The target is large ribosomal subunit protein uL23 from Endomicrobium trichonymphae.

Target sequence: MDIRNIIKRPIVTEKAVLMKEKSNKYTFVVDKSANKFQIKYAVETLFNVKVKSVHTSNCVGKSLKVGRYAAGYRSDWKKAIVKLGKGQEIQLADKV

Starting binder: SPRPSPAALRRMNRILRAMGEDMDSMRASMREVMGPGAGPEDVPDDANPADKGLSEDQQIDLLKEIDKDNPNLVNAFFVWYERKYG

A model of the two together, with the target as the first chain:
């Protein structure tokens, strides 16, 4: 398992943006098998920041309308809400 | 690069001791990630009672230093970690 693949992408919903602005918390889609320690290490290494806390949630994927087997199930996924130390931030938008 | 320095092995041993383990615990994962000749055989014996008091932040800082020396050792640690705690 490569720690560089643990953090998949940021979540930028209105709720996630409010948590960033209000509480310095960043939300990511993470590898399903990753735990809080691995996520903390990955974020600190990838973004050169200090992480104060990590919370994870297992999120249920949606099934397609197919009998007892999902022939097009969207996978279950994991999100992580990462609180940074004071004065720390992550730039999530690409500049062109 | 492919072989960890003694300092990297010492740092990893300190992290493992904070978890109640030792480098021998990582033998299988080191062989899987780093190859058949990899193992903990040349780890300096520098046990320190204070290692049990290492915080999570200190453990992560040690992992960052190990990553600069030998990323494959860090990968082996996380393979082991997932098996033990995942």

All structures and effects on binding described here are computed, and none has been tested by experiment.

## Variant 1: position 63

The model says that valine in place of the binder's Leu63 greatly weakens the interface. In the starting design, our incumbent, this leucine in the fourth helix lies against the target's Phe37 and Tyr41. The variant has no reliable bound structure. Valine is also hydrophobic but shorter, and probably cannot reach both rings.

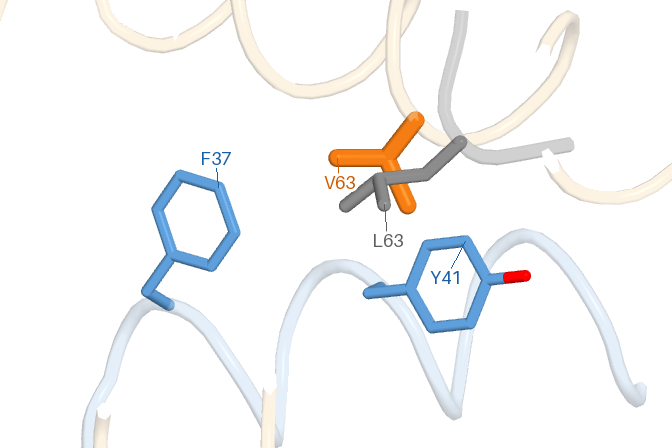
Valine in place of Leu63 beside the target's Phe37 and Tyr41, with the old side chain gray, the new one orange and target residues blue. Each close-up shows one of several predicted models, with close polar atoms joined by dashes; only those that persist from model to model count as bonds in the text.

## Variant 2: position 78

With leucine in place of the binder's Phe78, affinity is estimated to be far below the incumbent's. From the fifth helix, Phe78 nestles against the target's Ile3, Phe37, Gln38 and Tyr41. The model cannot place the variant with confidence, which suggests that this patch needs a broad, flat ring more than hydrophobicity alone.

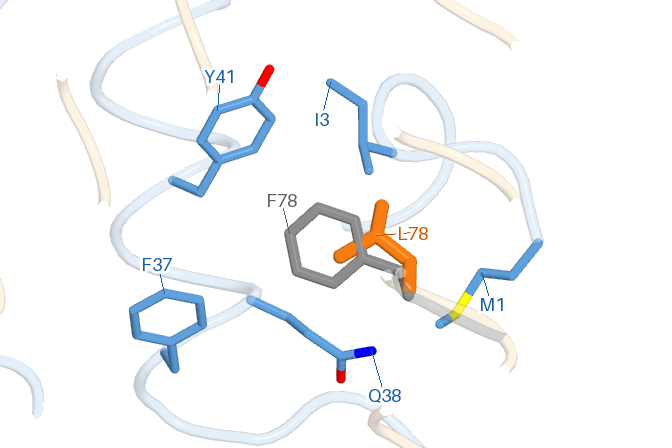
Leucine in place of Phe78, overlaid on the incumbent's pose, near the target's Ile3, Phe37, Gln38 and Tyr41.

## Variant 3: positions 59 and 74

Built into the incumbent, isoleucine in place of Gln59 and glutamate in place of Val74 are predicted to loosen binding sharply. Gln59 only grazes the target's Phe37, while Val74 rests on its Tyr41. The variant's pose is uncertain. A charge at that nonpolar contact could be costly, but either swap may be responsible.

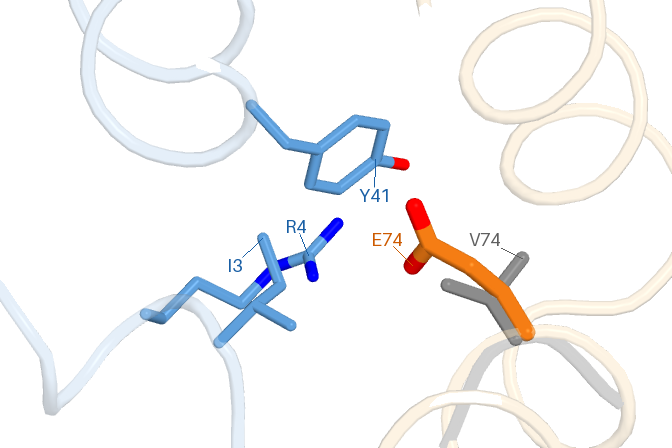
Glutamate in place of Val74, overlaid on the incumbent's pose, near the target's Ile3, Arg4 and Tyr41.

## Variant 4: positions 60 and 74

In the model, valine in place of the binder's Ile60, together with arginine in place of Val74, severely weakens the interface. Ile60, in the fourth helix, fits against the target's Phe37, Lys40 and Tyr41. Both swaps alter side chains touching that tyrosine, and no dependable pose emerges to tell their effects apart.

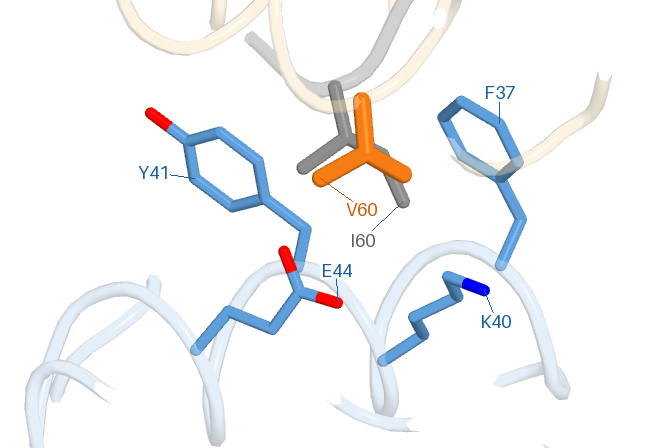
Valine in place of Ile60, with the target's Phe37, Lys40, Tyr41 and Glu44.

## Variant 5: positions 61 and 78

Estimated affinity falls far below the incumbent's with histidine in place of both Asp61 and Phe78. The binder's Asp61 forms a salt bridge with the target's Lys50, although it also sits near the like-charged Glu44. The variant, which the model cannot position reliably, gives up that acid and puts a smaller, more polar ring at 78. Either could hurt.

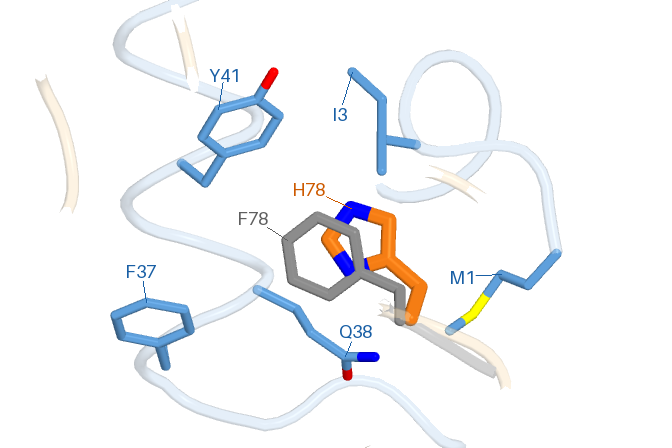
Histidine in place of Phe78, overlaid on the incumbent's pose, near the target's Ile3, Phe37, Gln38 and Tyr41.

## Variant 6: position 60

Introduced alone, valine in place of the binder's Ile60 is predicted to loosen binding greatly, and the pose is again unresolved. Valine is just one carbon smaller, so the fit against the target's Phe37, Lys40 and Tyr41 appears exacting. This swap could account for variant 4 by itself, leaving the effect of arginine at 74 unknown.

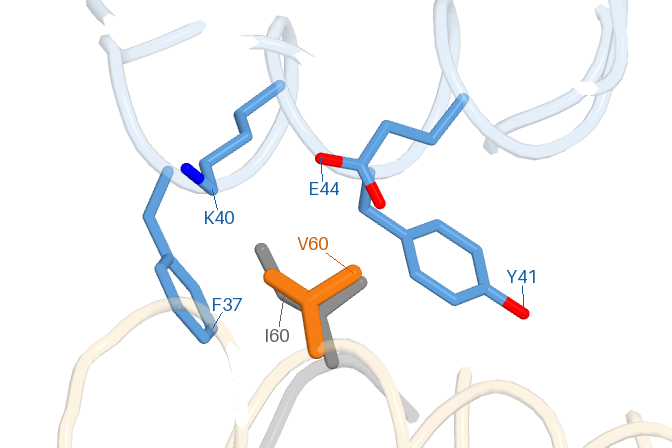
Valine in place of Ile60, beside the target's Phe37, Lys40, Tyr41 and Glu44.

## Variant 7: position 60

The model says that leucine in place of the binder's Ile60 weakens the interface, though less drastically than valine. Leucine keeps isoleucine's volume but branches farther from the backbone. It too yields no trustworthy pose, so both size and shape seem to matter against the target's Phe37 and Tyr41.

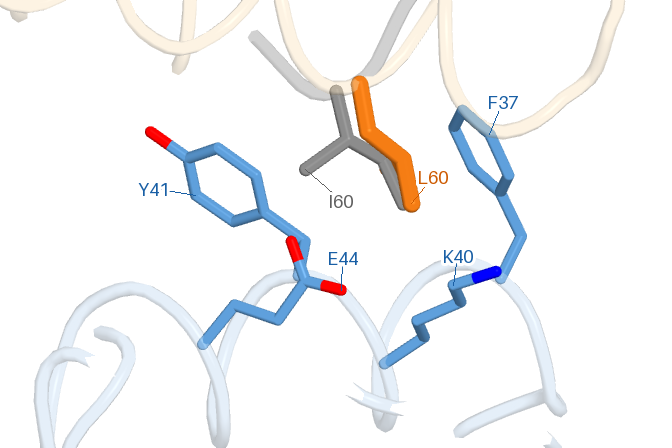
Leucine in place of Ile60, with the target's Phe37, Lys40, Tyr41 and Glu44.

## Variant 8: position 15

With valine in place of the binder's Ile15, affinity is estimated to be higher than the incumbent's. Neither side chain at this first-helix position makes a lasting contact with the target, but the binder's Met19 now meets the target's Phe37. The smaller residue may let the helix settle differently, an indirect effect. This variant becomes the incumbent.

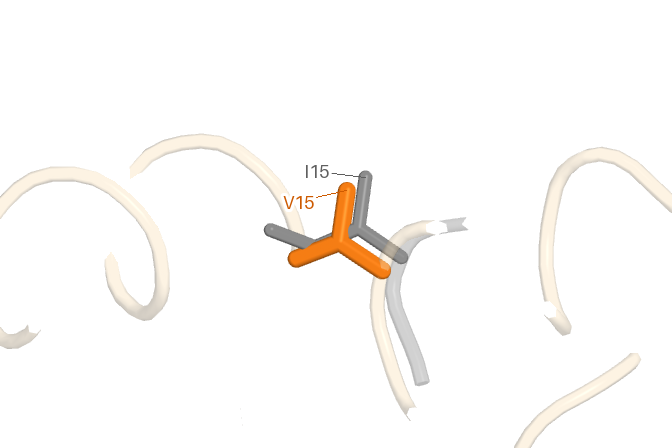
Valine in place of Ile15, with no target residue close enough to be drawn.

## Variant 9: position 64

Engineered into the new incumbent, asparagine in place of Lys64 is predicted to loosen binding substantially. This fourth-helix lysine lies along the target's Glu44 and forms a salt bridge with it, despite the target's positive Lys50 nearby. The variant's placement is unclear, but a short, neutral asparagine presumably lacks both the reach and the charge for that pairing.

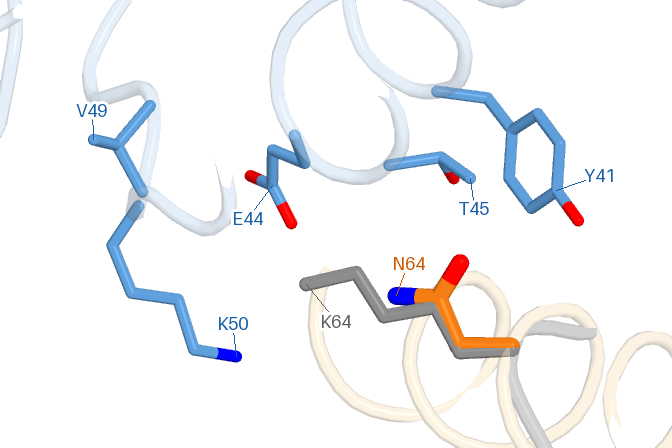
Asparagine in place of Lys64, overlaid on the incumbent's pose, near the target's Glu44, Thr45 and Lys50.

## Variant 10: position 67

According to the model, glutamate in place of the binder's Asp67 leaves the interface about as strong as before. In the incumbent, Asp67 only brushes the target's Tyr41 and Thr45. The longer glutamate makes a salt bridge with the target's Arg4 and a hydrogen bond to Tyr41. New polar contacts need not bring a net gain, perhaps because water competes for them. Asp67 stays.

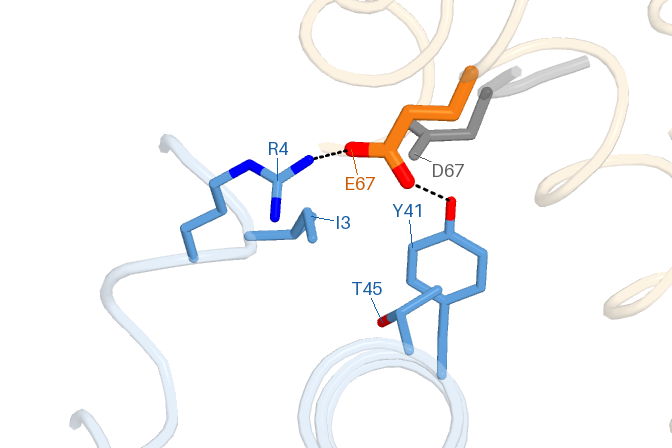
Glutamate in place of Asp67, with the target's Ile3, Arg4, Tyr41 and Thr45.

## Variant 11: positions 64 and 81

The variant with methionine in place of the binder's Lys64 and valine in place of Tyr81 has a far lower estimated affinity than the incumbent. Methionine is long but cannot form the salt bridge with the target's Glu44. Valine removes a fifth-helix ring that leans on the target's Asn35 and Phe37. No convincing pose results, and the two effects cannot be separated.

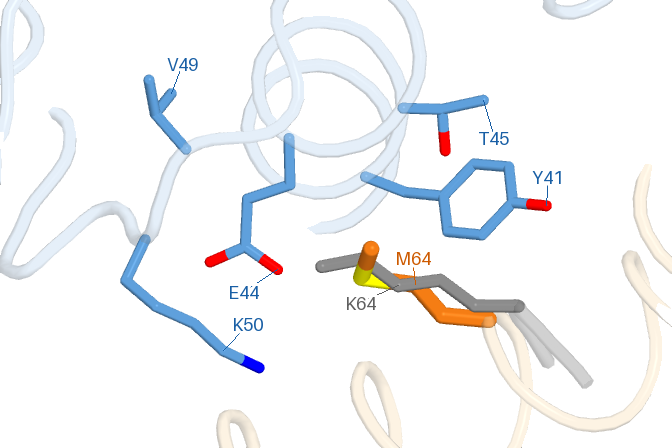
Methionine in place of Lys64, near the target's Tyr41, Glu44, Thr45 and Lys50.

## Variant 12: position 60

Placed in the incumbent, asparagine in place of Ile60 is expected to loosen binding greatly. The model finds no firm arrangement for the complex. A polar amide probably suits the target's Phe37, Tyr41 and the hydrocarbon stem of Lys40 poorly, and like valine and leucine it lacks isoleucine's exact shape.

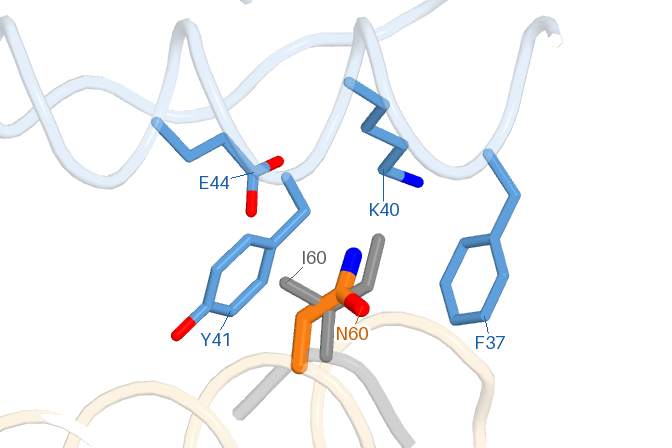
Asparagine in place of Ile60, with the target's Phe37, Lys40, Tyr41 and Glu44.

## Variant 13: positions 64 and 78

The model says that arginine in place of the binder's Lys64, with aspartate in place of Phe78, weakens the interface severely. Arginine keeps a positive charge for the target's Glu44, while aspartate brings a small acid to the largely nonpolar patch around its Ile3, Phe37 and Tyr41. The pose is doubtful. Variant 2 makes the loss of Phe78 a plausible cause, but arginine is not tested alone.

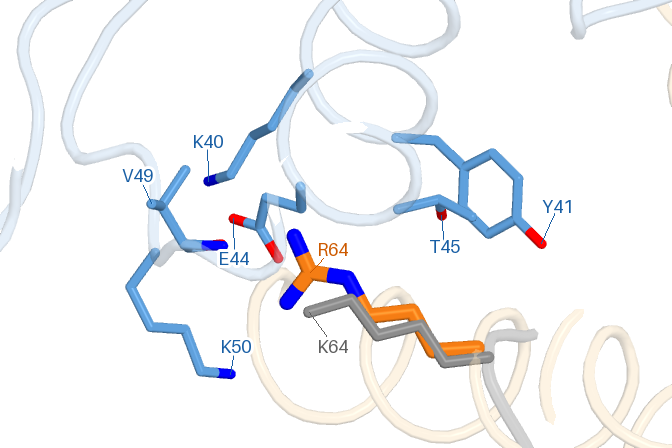
Arginine in place of Lys64, overlaid on the incumbent's pose, near the target's Lys40, Glu44 and Lys50.

## Variant 14: positions 3 and 78

With lysine in place of the binder's Arg3 and leucine in place of Phe78, affinity is estimated to be far below the incumbent's. Arg3 sits in a loop with no persistent target contact. The variant has no credible pose, echoing leucine alone at 78, so the missing ring is the likelier explanation.

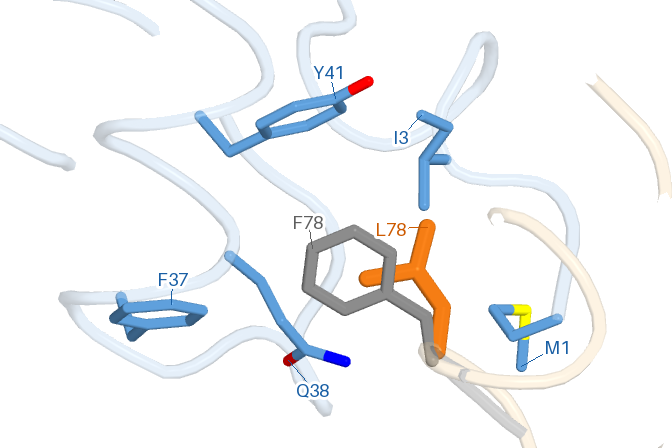
Leucine in place of Phe78, overlaid on the incumbent's pose, beside the target's Ile3, Phe37, Gln38 and Tyr41.

## Variant 15: positions 57 and 81

Added to the incumbent, glutamate in place of Asp57 and methionine in place of Tyr81 are predicted to loosen binding sharply. The binder's Asp57 pairs with the target's Lys40 while lying near its Glu44. A longer acid might disturb that balance, and methionine offers no ring to the target's Phe37. With the pose unsettled, neither swap can be singled out.

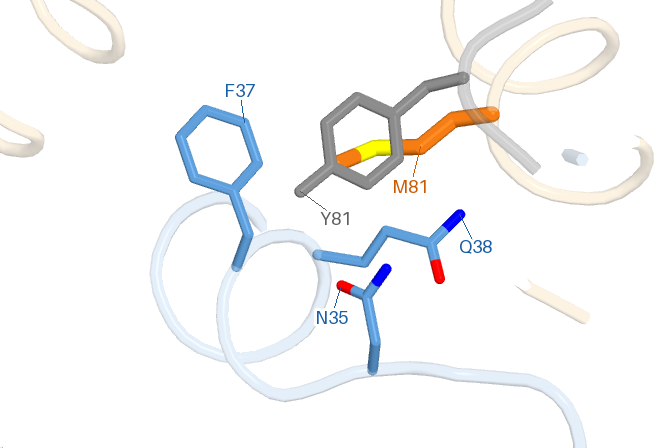
Methionine in place of Tyr81, with the target's Asn35, Phe37 and Gln38.

## Variant 16: positions 13 and 82

In the model, arginine in place of the binder's Asn13, with glutamine in place of Glu82, strengthens the interface. Position 13, in the first helix, has no regular target contact before or after. Glu82, in the fifth, hydrogen-bonds to the target's Ser33. Glutamine lies against the target's Met1 and Ser33, and hydrogen-bonds to the Ser33 backbone and to Gln38.

An amide can both donate and accept hydrogen bonds, which may explain the gain, though neither swap is isolated. Both pass into the new incumbent.

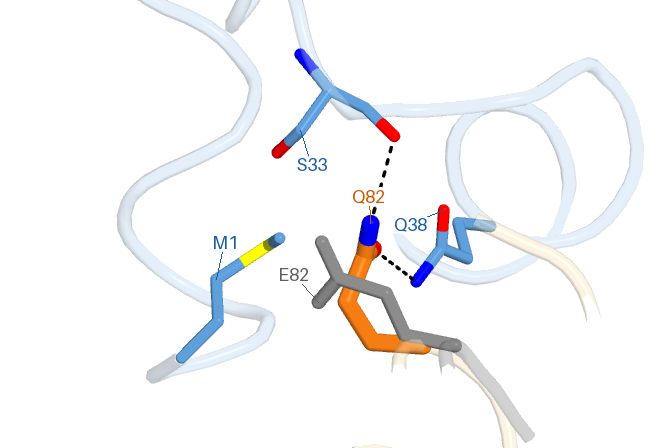
Glutamine in place of Glu82, with the target's Met1, Ser33 and Gln38.

## Variant 17: position 81

With histidine in place of the binder's Tyr81, estimated affinity rises above the incumbent's. The tyrosine now rests on the target's Asn35, Phe37 and Gln38. Histidine keeps a ring against Phe37 and hydrogen-bonds to Asn35 and Gln38, while the binder's Asp67 gains a hydrogen bond to the target's Tyr41.

A compact polar ring seems to suit a site where amides border an aromatic side chain. The valine and methionine tried earlier offer neither the ring nor those bonds. This variant takes over as incumbent.

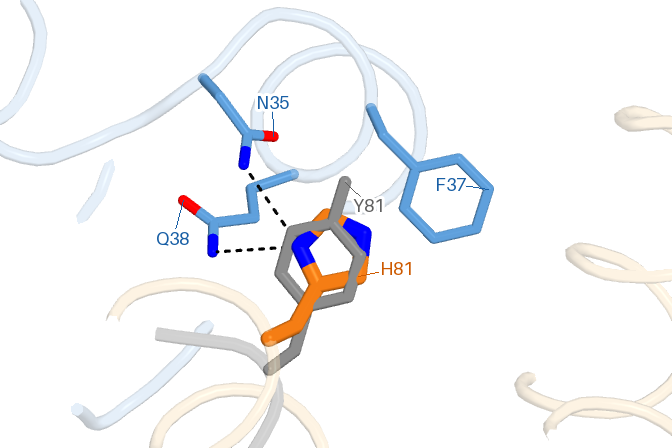
Histidine in place of Tyr81, with the target's Asn35, Phe37 and Gln38.

## Variant 18: positions 64 and 75

Engineered into the incumbent, phenylalanine in place of Lys64 and histidine in place of Asn75 are predicted to loosen binding greatly. Here Lys64 lies against the target's Glu44 and Thr45 and keeps its salt bridge, while Asn75 only skims the target's first four residues. The variant cannot be placed reliably. Losing the lysine is a likely cause, given variant 9, but the histidine may contribute.

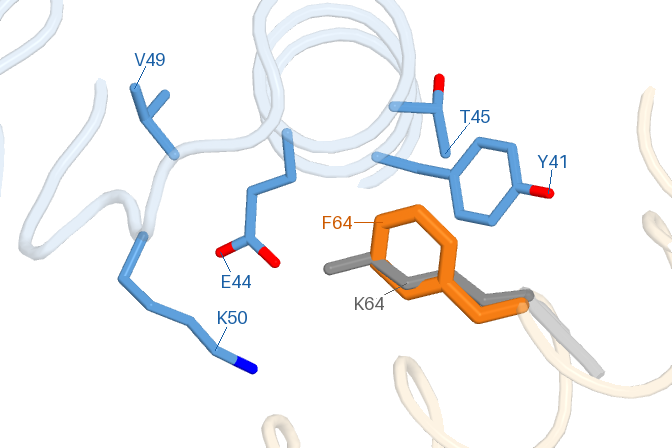
Phenylalanine in place of Lys64, overlaid on the incumbent's pose, near the target's Tyr41, Glu44, Thr45 and Lys50.

## What the predictions favor

The best design is variant 17, which carries arginine in place of Asn13, valine in place of Ile15, histidine in place of Tyr81 and glutamine in place of Glu82. Its interface is modelled with confidence, and it is predicted to bind far better than the starting design.

Final binder: SPRPSPAALRRMRRVLRAMGEDMDSMRASMREVMGPGAGPEDVPDDANPADKGLSEDQQIDLLKEIDKDNPNLVNAFFVWHQRKYG

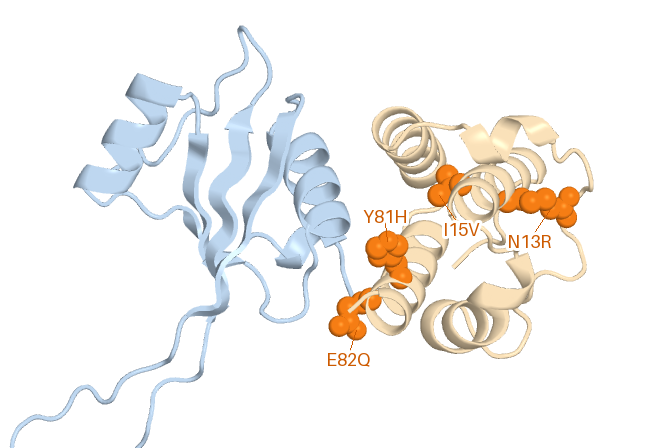
The whole final complex, with the target pale blue, the binder pale orange and the side chains that differ from the start as orange spheres.

The predictions favor closely fitted hydrophobic side chains around the target's Phe37 and Tyr41. The binder's Ile60, Leu63 and Phe78 have the clearest support, since even conservative single swaps lower predicted affinity. Its Met19, Val74 and Phe77 complete that surface, with valine at 15 possibly helping Met19 into position.

Beside this core, the modelled interface matches charges: the binder's Glu56 and Asp57 with the target's Lys40, Asp61 with Lys50, and Lys64 with Glu44. Of these, only Lys64 is changed alone, and it appears to need a long, positive side chain. Near the target's Ser33, Asn35 and Gln38, the predictions favor hydrogen-bonding partners, namely histidine at 81 and, less certainly, glutamine at 82. Position 67 accepts either acid.

The changes to avoid, on these predictions, are shrinking or reshaping the binder's hydrophobic core contacts, making them polar or charged, and removing the charge at 64.